# Recognition of a Tdi1 immunity domain by a minibinder

The target is the T6SS immunity protein Tdi1 C-terminal domain-containing protein from Pseudomonas.

Target sequence: MLVFDFSTPGSIGPLCFGMPRGQVRALLGETVHTFKKTSFSVNTTDAFHQADLHAYYDVNDGLKGVEFFEGSKFLWQGNALIGKTYADLKKYLLLKQAVFSPDDCGVDAHELGLGFYIPDFSDEGDSAIVKCIYLDLSVVDSTGGGSL

Starting binder sequence: MLSDEDREKAFKILEDVMEKYLQRHGSFAESLTAIRKFIQMIIDEFEERLKEEGINLFSDNEENRKKLRKILQEIIKKMLRKYFFAYFRIRQQ

Folding the sequences together gives this model.
């Protein structure tokens, strides 16, 4: 079973920015469901139901991001954050000295390429549950100031 | 407690803000987290535009303001359904 442990921007477990779609599919090795996520999508999205993740590709069919759901094996340096409360997520973000920006239903740690979806945040506050995590693999480690 | 006139004006402002963001940013709103950010940007500008027009829809009470913003998220998701048709089929919702 593949584990997707995030350590540094630009990769997640065996996956990295720009990886060809065929290689992503070969690594995950399960039946894929392919669909266009929105009418504005630049490419189709691959859904891997066993891994419980969606893979996103740029115009060149290169991997640009991964969205992890409740059944996924996403870890951030060994910590499974999906299903945790916002209070727990905030503590972990502070422990990692991450810069983060909360809003009505989520948190962005944009220097890391991480986005946390917390749909009930405005109703439940600190008790609201992280539902899924998006990793933008195009975000890489950078010098300060101008990084995105 | 808004007048019918202010309610109609507020709805028109919301439609204008939504159209602006769809044309400028729609191609980047693919994941749940990106769509979340996209909708957040629409709500932020809507609130700002209402203040500029003197339309008091958002309460100074923070709890009521958050409740309204949650309602607006659902309304905007419904209005955007034709552009984000796969967004609402994700099991994790």
């Amino acid at each position: 079973m593949l584990v997707f442990d995030f350590s540094t921007p630009g990769s997640i477990g065996p996956l990295c920015f720009g990886m060809p779609r065929g290689q992503v599919r070969a690594l995950l090795g399960e039946t894929v469901h392919t669909f266009k996520k929105t009418s504005f999508s630049v490419n189709t999205t691959d859904a891997f139901h066993q891994a419980d993740l969606h893979a996103y590709y740029d115009v060149n069919d290169g991997l640009k991001g991964v969205e992890f759901f409740e059944g996924s094996k996403f870890l951030w340096q060994g910590n499974a954050l999906i299903g945790k409360t916002y209070a727990d997520l905030k503590k972990y973000l502070l422990l990692k000295q991450a810069v983060f920006s909360p809003d009505d239903c989520g948190v962005d740690a944009h220097e890391l390429g991480l986005g946390f979806y917390i749909p009930d945040f405005s109703d439940e506050g600190d008790s609201a549950i992280v539902k899924c995590i998006y990793l933008d693999l195009s975000v890489v480690d950078s010098t300060g100031g101008g990084s995105l | 407690m808004l007048s019918d006139e202010d309610r109609e004006k507020a709805f028109k402002i919301l439609e204008d803000v939504m159209e602006k963001y769809l044309q400028r940013h729609g191609s980047f709103a693919e994941s749940l987290t990106a769509i979340r950010k996209f909708i957040q940007m629409i709500i932020d500008e809507f609130e700002e535009r209402l203040k500029e027009e003197g339309i008091n829809l958002f309460s100074d009470n923070e709890e009521n303001r958050k409740k309204l913003r949650k309602i607006l998220q659902e309304i905007i998701k419904k209005m955007l359904r034709k552009y984000f048709f796969a967004y609402f089929r994700i099991r994790q919702q």

Every structure here, and every rise, fall or lack of change in binding, is computed rather than measured.

## Round 1

The starting binder receives Phe28→Glu, Thr33→Val, Phe88→Asp and Arg89→Glu. Of the old residues, only Thr33, in helix 2, has steady contacts, resting against target Gly115, Phe116, Tyr117 and Tyr134.

The variant is predicted to gain affinity and becomes the reference, the design on which subsequent mutations are made and against which they are judged. Val33 lies against target Gly115, Tyr117 and Tyr134, while the new acidic residues make no lasting contact. Exchanging a hydroxyl for a methyl plausibly suits this aromatic patch, though no single mutation can be credited.

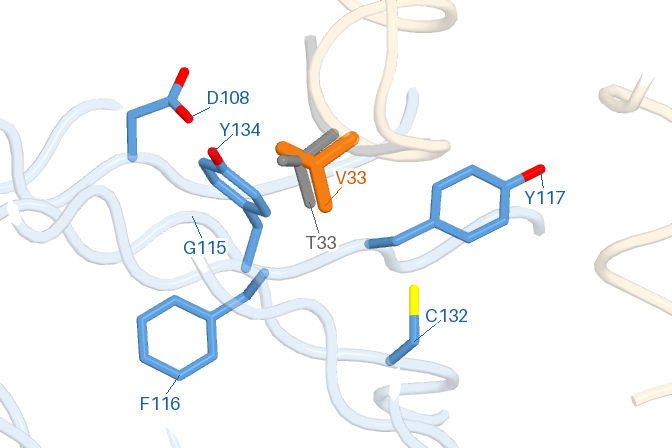
Thr33→Val near target Gly115, Tyr117 and Tyr134, with the old side chain gray, the new one orange and target residues blue. Only one of the repeated predictions is pictured each time, with dashes for its possible hydrogen bonds; some don't hold up in repeat predictions, and the text doesn't count them.

## Round 2

Arg69→Lys and Tyr83→Gln alter helix 3. Arg69 forms a salt bridge with target Asp104; Tyr83 leans on target Phe40 and shares a backbone hydrogen bond with target Ser39.

When the pair is modeled, the complex is destabilized, so the reference stands. Lys69 only grazes Asp104, and binder Gln40 loses its hydrogen bond to that residue's backbone. Gln83 still touches Phe40 and bonds to Ser39. The shorter reach of lysine, the loss of an aromatic ring, or both may be responsible.

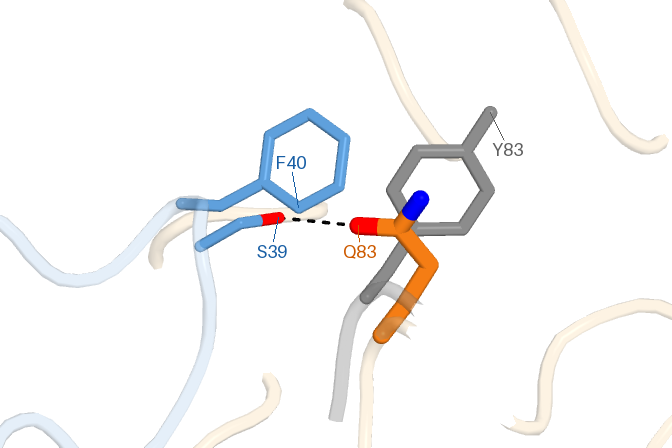
Tyr83→Gln beside target Ser39 and Phe40.

## Round 3

Gly26→Lys and Ser27→Leu enlarge neighboring residues in helix 1. Gly26 brushes target Thr38 and Phe40, and Ser27 sits against Phe40.

With these mutations, the binder's predicted hold loosens sharply, and neither is kept. No reliable binding arrangement emerges. Small residues may be what allows this end of the helix to approach the target loop.

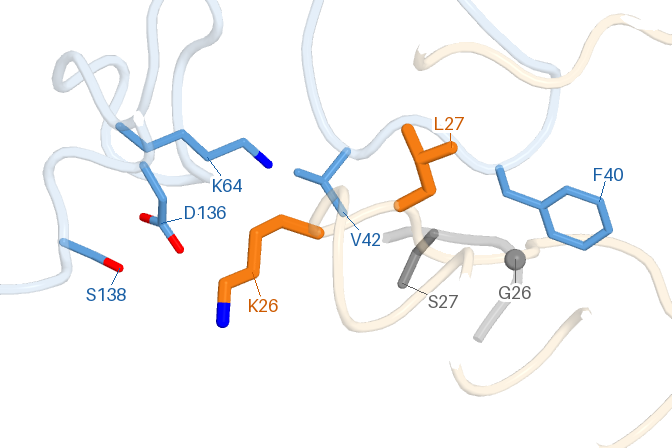
Gly26→Lys and Ser27→Leu near target Phe40, Val42 and Lys64, with the variant laid onto the earlier design's pose.

## Round 4

Gln93→Tyr changes the binder's last residue, which makes only glancing contact with target His49.

The variant is expected to keep roughly the affinity of the reference, which stays in place. Tyr93 settles against target His33, but a contact at a presumably mobile chain end seems to add little.

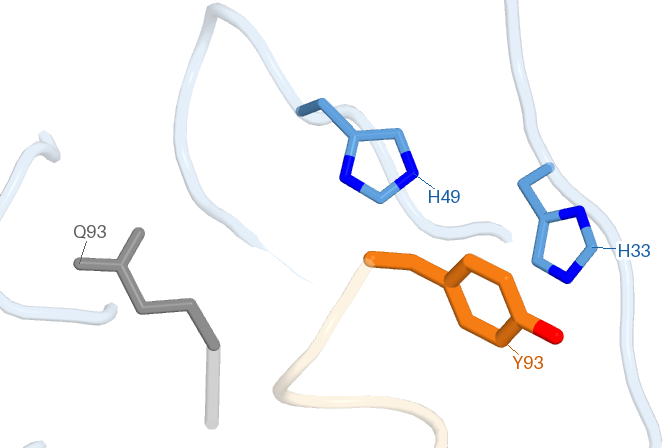
Gln93→Tyr near target His33 and His49, with the old binder laid onto the new pose.

## Round 5

This round combines Ser27→Phe, Leu32→Phe, Arg36→Trp and Gln40→Lys. Ser27 touches target Phe40. In helix 2, Leu32 meets target Tyr117 and Cys132 and bonds through its backbone to target Glu67. Arg36 lies along target Cys105 and Tyr117, and Gln40 contacts target Asp103 and Asp104, hydrogen-bonding to the latter's backbone.

The modeled complex is severely destabilized, and the set is dropped. The binder finds no convincing placement. The added rings may overcrowd the interface, and tryptophan removes a positive charge near target aspartates, but these effects cannot be separated.

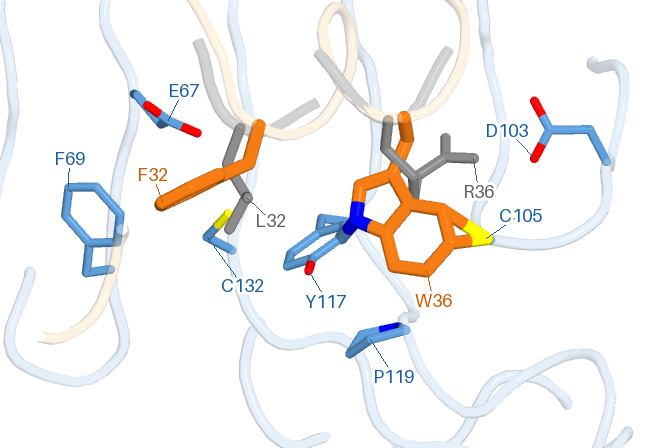
Leu32→Phe and Arg36→Trp near target Glu67, Cys105, Tyr117 and Cys132.

## Round 6

Val33→Ala and Arg36→Gln shorten two side chains in helix 2. Val33 covers target Gly115, Tyr117 and Tyr134, while Arg36 touches target Cys105 and Tyr117.

The predicted hold loosens, and the reference is retained. Ala33 reaches only Tyr117, whereas Gln36 keeps the arginine's packing partners. Binder Ser31, Gln40 and Lys70 also lose contacts. A poorly filled aromatic patch and a missing charge beside an acidic surface are both plausible causes.

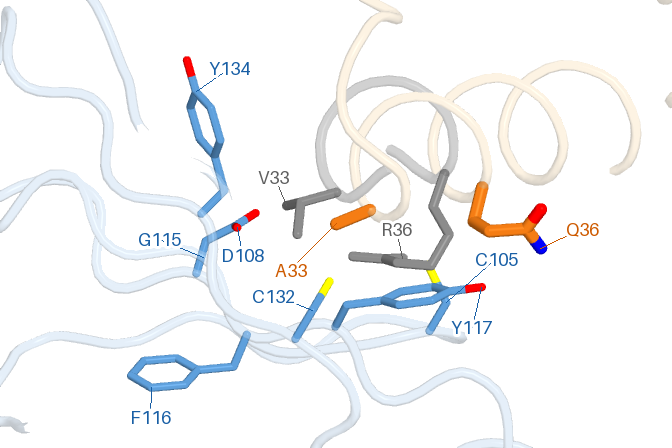
Val33→Ala and Arg36→Gln near target Cys105, Gly115, Tyr117 and Tyr134.

## Round 7

Leu32→Met is paired with Ile90→Phe. Leu32 rests on target Tyr117 and Cys132, with its backbone bonded to target Glu67; Ile90, in helix 4, touches target Lys37.

Predicted affinity stays about level, and the mutations are not carried forward. Met32 reproduces the leucine's contacts, as a flexible nonpolar substitute might, while Phe90 scarcely reaches Lys37. Binder Arg36 gains contact with target Gly106 and a salt bridge to target Asp108, without an evident net benefit.

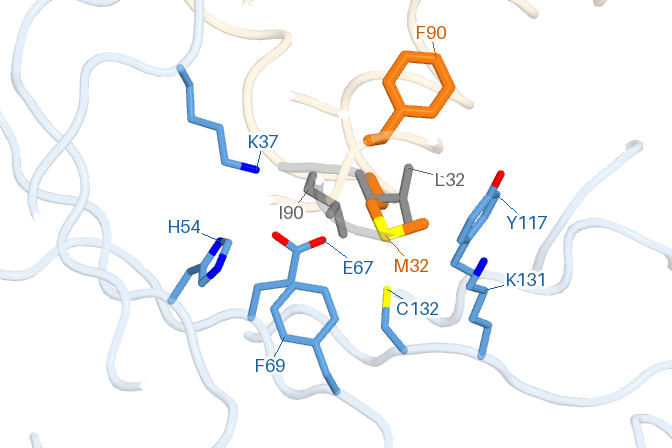
Leu32→Met and Ile90→Phe near target Lys37, Tyr117 and Cys132.

## Round 8

Phe85→Pro falls in the loop between helices 3 and 4. Phe85 lies against target Thr38 and shares a backbone hydrogen bond with target Lys37.

When this mutation is modeled, the complex is greatly stabilized, and the variant becomes the reference. Pro85 loses the hydrogen bond and only skims Lys37 and Thr38. Elsewhere, binder Phe84 gains contact with target Phe40, and binder Arg36 engages target Gly106 and Asp108.

These contacts do not fully explain the gain, since the same Arg36 interactions appear in round 7. Proline restricts backbone rotation, so it may hold the loop in a shape that seats its neighbors well.

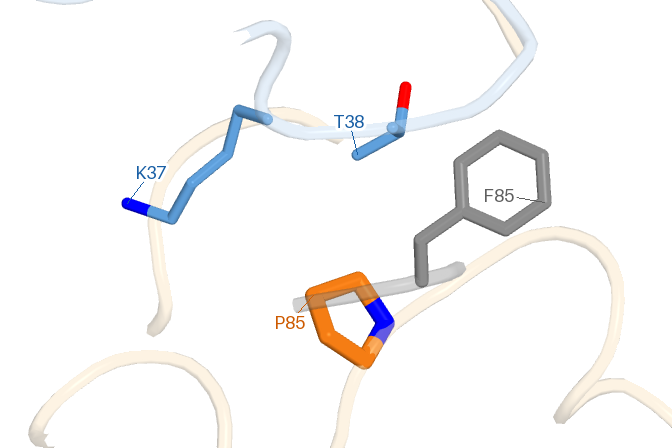
Phe85→Pro beside target Lys37 and Thr38, with the old binder laid onto the new pose.

## Round 9

The mutations are Leu32→Gln, Gln40→His, Lys70→Tyr and Arg91→Ile. Leu32 contacts target Glu67, Tyr117 and Cys132, and Gln40 hydrogen-bonds to target Asp104. Lys70 forms a salt bridge with target Asp123, while Arg91 pairs with target Asp52 and Glu70 and lies against target Phe69.

The binder's predicted hold loosens greatly, leaving the reference unchanged. Gln32 keeps the leucine's contacts, but His40 packs without hydrogen bonding, Tyr70 moves to target Ser122, and Ile91 merely brushes target Lys131. Binder Tyr83 and Tyr87 lose hydrogen bonds too. Removing charged partners from several target carboxylates probably contributes.

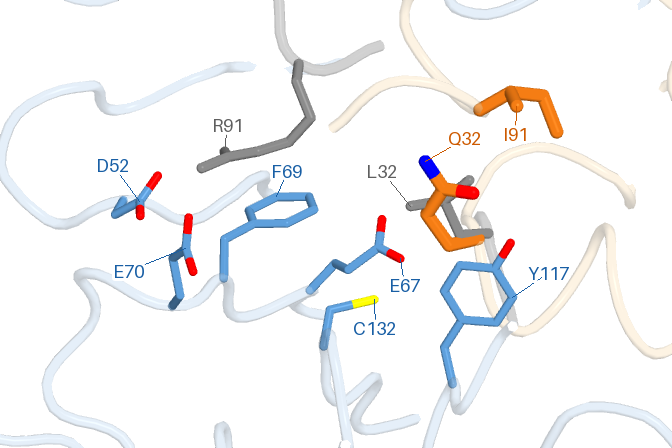
Leu32→Gln and Arg91→Ile near target Asp52, Glu67, Glu70 and Tyr117.

## Round 10

Lys37→Arg accompanies Tyr83→Phe. Binder Lys37 forms a salt bridge with target Asp108 and touches target Leu148. Tyr83 rests on target Phe40, its backbone bonded to target Ser39.

The variant is predicted to gain affinity and takes over as the reference. Arg37 keeps the salt bridge and also packs against Asp108. Phe83 stays on Phe40, though the Ser39 bond disappears. Binder Arg36 now touches target Asp103 and hydrogen-bonds to the backbones of target Val107 and Phe116. Arginine's broad charged group may organize this acidic region better than lysine, although the share of each mutation is unknown.

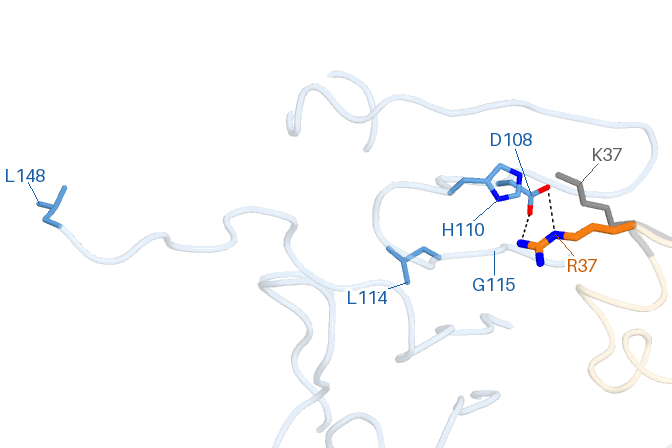
Lys37→Arg near target Asp108, His110 and Leu148.

## Round 11

Leu22→Pro, Arg36→Glu, Arg69→Tyr and Tyr87→Phe are made together. Leu22 touches target Phe40. Arg36 bridges target Asp103 and Asp108 amid its backbone hydrogen bonds, and Arg69 pairs with target Asp104. Tyr87 contacts target Phe69 and Lys131 and hydrogen-bonds to target Glu70.

In the model, the complex is strongly destabilized, and all four are discarded. No dependable pose remains. Glu36 would face like charges, proline could disrupt helix 1, and the other mutations remove groups that bond to target carboxylates. Any of these might contribute.

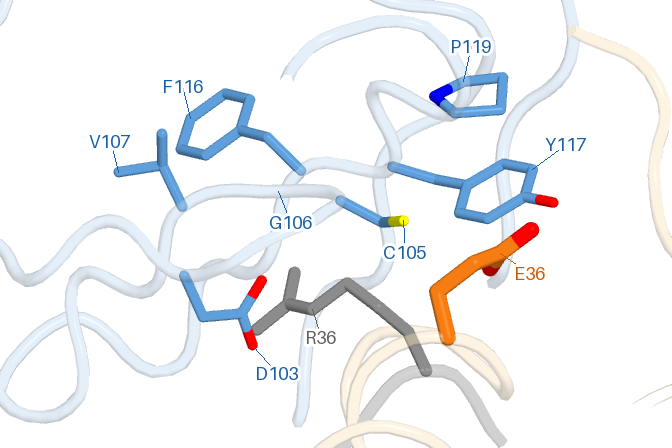
Arg36→Glu near target Asp103, Val107 and Phe116, with the variant laid onto the earlier design's pose.

## Round 12

Ser31→Thr adds a methyl group in the loop before helix 2, where the serine lies against target Tyr56 and Tyr134.

With this mutation, the predicted hold loosens, so serine stays. Thr31 retains both tyrosine contacts and adds target Glu67, but binder Tyr87 loses its hydrogen bond to target Glu70. In this setting, the extra bulk may nudge the binder out of its preferred position.

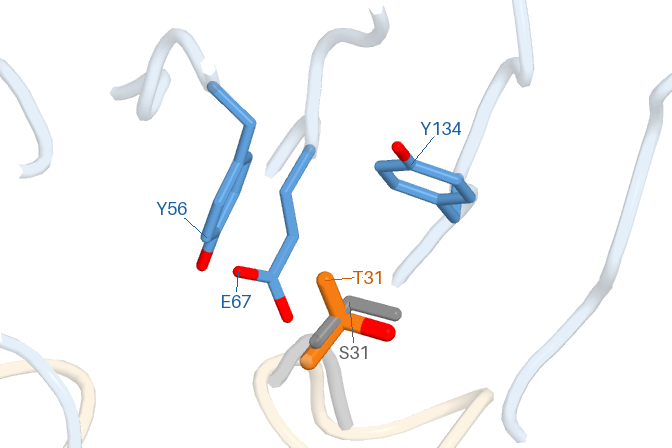
Ser31→Thr among target Tyr56, Glu67 and Tyr134.

## Round 13

This variant carries Val33→Ile, Arg36→Asn, Tyr87→Arg and Ile90→Leu. Val33 spans target Gly115, Phe116, Tyr117 and Tyr134, and Arg36 maintains its network around target Asp103 and Asp108. Tyr87 bonds to target Glu70; both it and Ile90 touch target Phe69, with Ile90 also meeting target Lys37.

The variant is predicted to lose much of its affinity and is set aside. The binder shifts on the target. Ile33 loses Tyr134, and Asn36 bonds to Tyr117 but makes no salt bridges. Arg87 has no stable partner, Leu90 makes only slight contacts, and binder Arg91 parts from Glu70. Helices 2 and 4 both seem less well anchored.

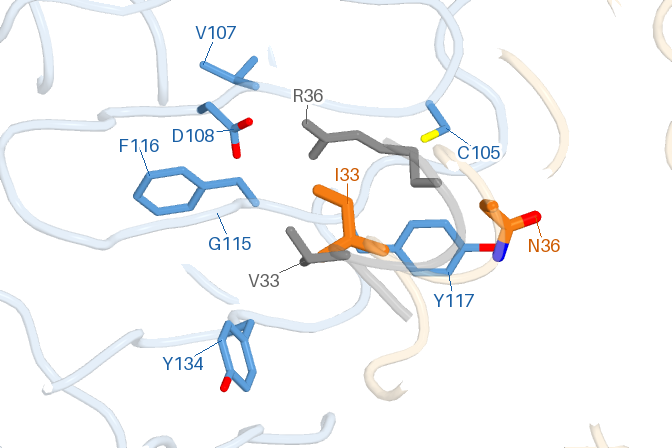
Val33→Ile and Arg36→Asn near target Asp108, Tyr117 and Tyr134.

## Round 14

Ser31→Thr is combined with Leu32→Ala. Ser31 touches target Tyr56 and Tyr134; Leu32 touches target Tyr117 and Cys132 and bonds through its backbone to target Glu67.

The modeled complex is essentially unaffected, and the reference remains. Thr31 again reaches Glu67. Ala32 keeps the backbone bond and Tyr117 but gives up Cys132, while binder Tyr87 gains contact with both Tyr117 and Cys132. Binder Glu30 trades its salt bridge with target Lys64 for contact with target Lys37. Since Thr31 alone is unfavorable, the smaller neighbor appears to compensate, perhaps by making room.

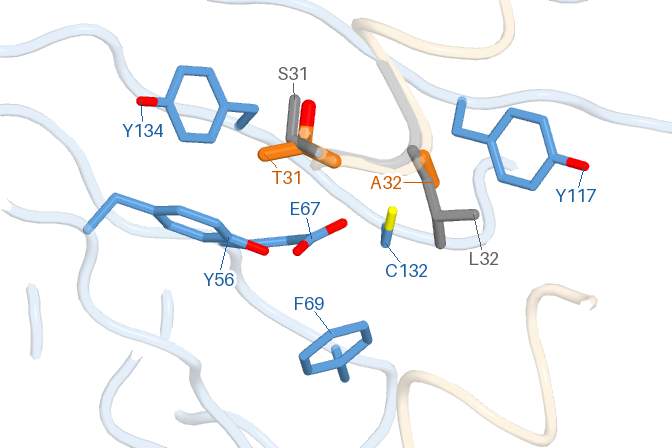
Ser31→Thr and Leu32→Ala near target Tyr56, Glu67, Tyr117 and Cys132.

## Round 15

The mutations are Ser27→Gly, Ser31→Pro, Gln73→Phe and Phe84→Leu. Ser27 and Phe84 both contact target Phe40, and Phe84 also meets target Thr38. Ser31 rests on target Tyr56 and Tyr134, while Gln73 grazes target Asp104 and Cys105.

The predicted hold loosens markedly, and none is adopted. Pro31 adds contact with target Glu67 and Phe73 packs against Cys105. However, Gly27 hardly reaches Phe40, Leu84 leaves it, and binder Arg36 loses its hydrogen bonds to the target backbone. Thinner packing around Phe40 and a disturbed helix 2 may outweigh the additions.

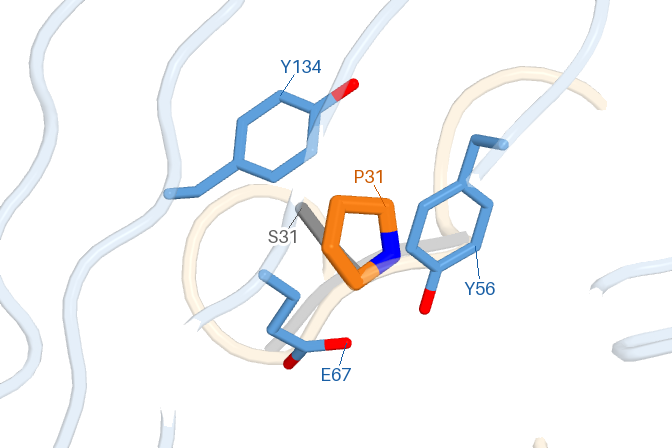
Ser31→Pro among target Tyr56, Glu67 and Tyr134.

## Round 16

Arg69→Gly removes the helix 3 side chain that forms a salt bridge with target Asp104.

The variant is expected to lose affinity, so arginine is kept. Gly69 is left almost out of contact, and a new contact between binder Lys70 and target Ser122 does not make up the difference. As in round 2, the lost salt bridge is a likely cause, though glycine may also weaken the helix.

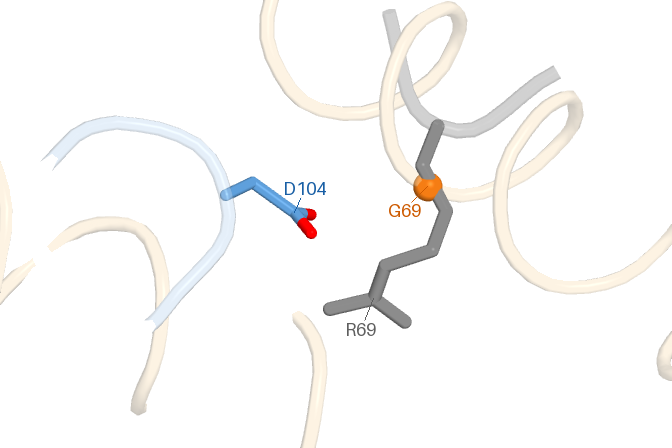
Arg69→Gly beside target Asp104.

## Round 17

Glu30→Ser, Lys70→Leu, Tyr87→Leu and Gln93→Pro each replace a residue making polar contacts. Glu30 bonds to target Ser41, pairs with target Lys64 and touches target Tyr56. Lys70 pairs with target Asp123, and Tyr87 bonds to target Glu70. Gln93 now hydrogen-bonds to target His33 and touches target Phe35.

When the set is modeled, the complex is heavily destabilized, and the reference is retained. Ser30 keeps only Tyr56, and Leu70 touches target Ser122 and Asp123 without a charge to offer. Leu87 and Pro93 have no steady contacts, and binder Arg91 loses its bridge to Glu70. The loss probably reflects the combined removal of these polar links.

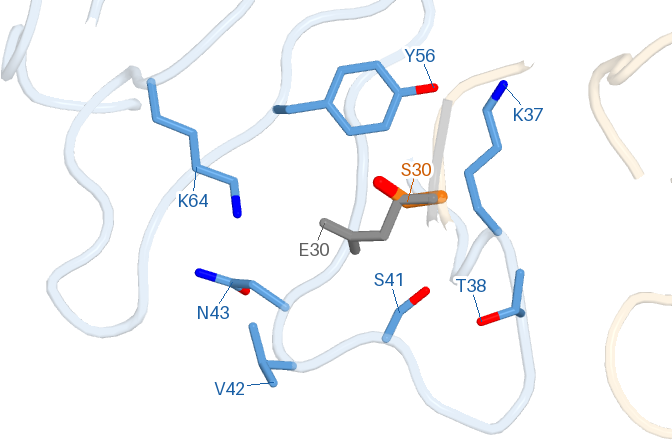
Glu30→Ser near target Ser41, Tyr56 and Lys64.

## What the target asks of a binder

The best design is the reference from round 10, predicted to bind far better than the starting binder through a confidently modeled interface. It carries Phe28→Glu, Thr33→Val, Lys37→Arg, Tyr83→Phe, Phe85→Pro, Phe88→Asp and Arg89→Glu.

Final binder sequence: MLSDEDREKAFKILEDVMEKYLQRHGSEAESLVAIRRFIQMIIDEFEERLKEEGINLFSDNEENRKKLRKILQEIIKKMLRKFFPAYDEIRQQ

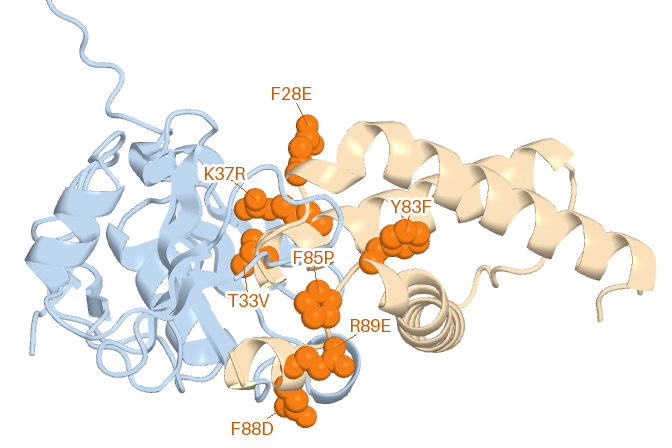
The final complex, with the target pale blue, the binder pale orange and side chains that differ from the start shown as orange spheres.

The predictions favor long, positively charged side chains facing the target's acidic groups. Binder Arg36 lies between target Asp103 and Asp108, Arg37 meets Asp108, Arg69 meets Asp104, Lys70 meets Asp123, and Arg91 meets Asp52 and Glu70. Every variant replacing Arg36 fares worse, although only Arg69 has its value shown by a lone mutation. Binder Gln40 and Tyr87 add hydrogen bonds to target Asp104 and Glu70, respectively, while binder Glu30 supplies a negative charge for target Lys64.

On the aromatic patch around target Tyr56, Tyr117 and Tyr134, the predictions favor modest side chains: serine at binder position 31, valine at 33, and leucine at 32, where methionine or alanine is tolerated alongside another mutation. Target Phe40 is served by binder Leu22, Ser27, Phe83 and Phe84. Proline at binder position 85 gives the clearest single gain, possibly by shaping the loop.

The predictions discourage bulk at binder positions 26 and 27 together, enlarging Ser31 without making room, and stripping away the charges and hydrogen bonds that complement the target's carboxylates.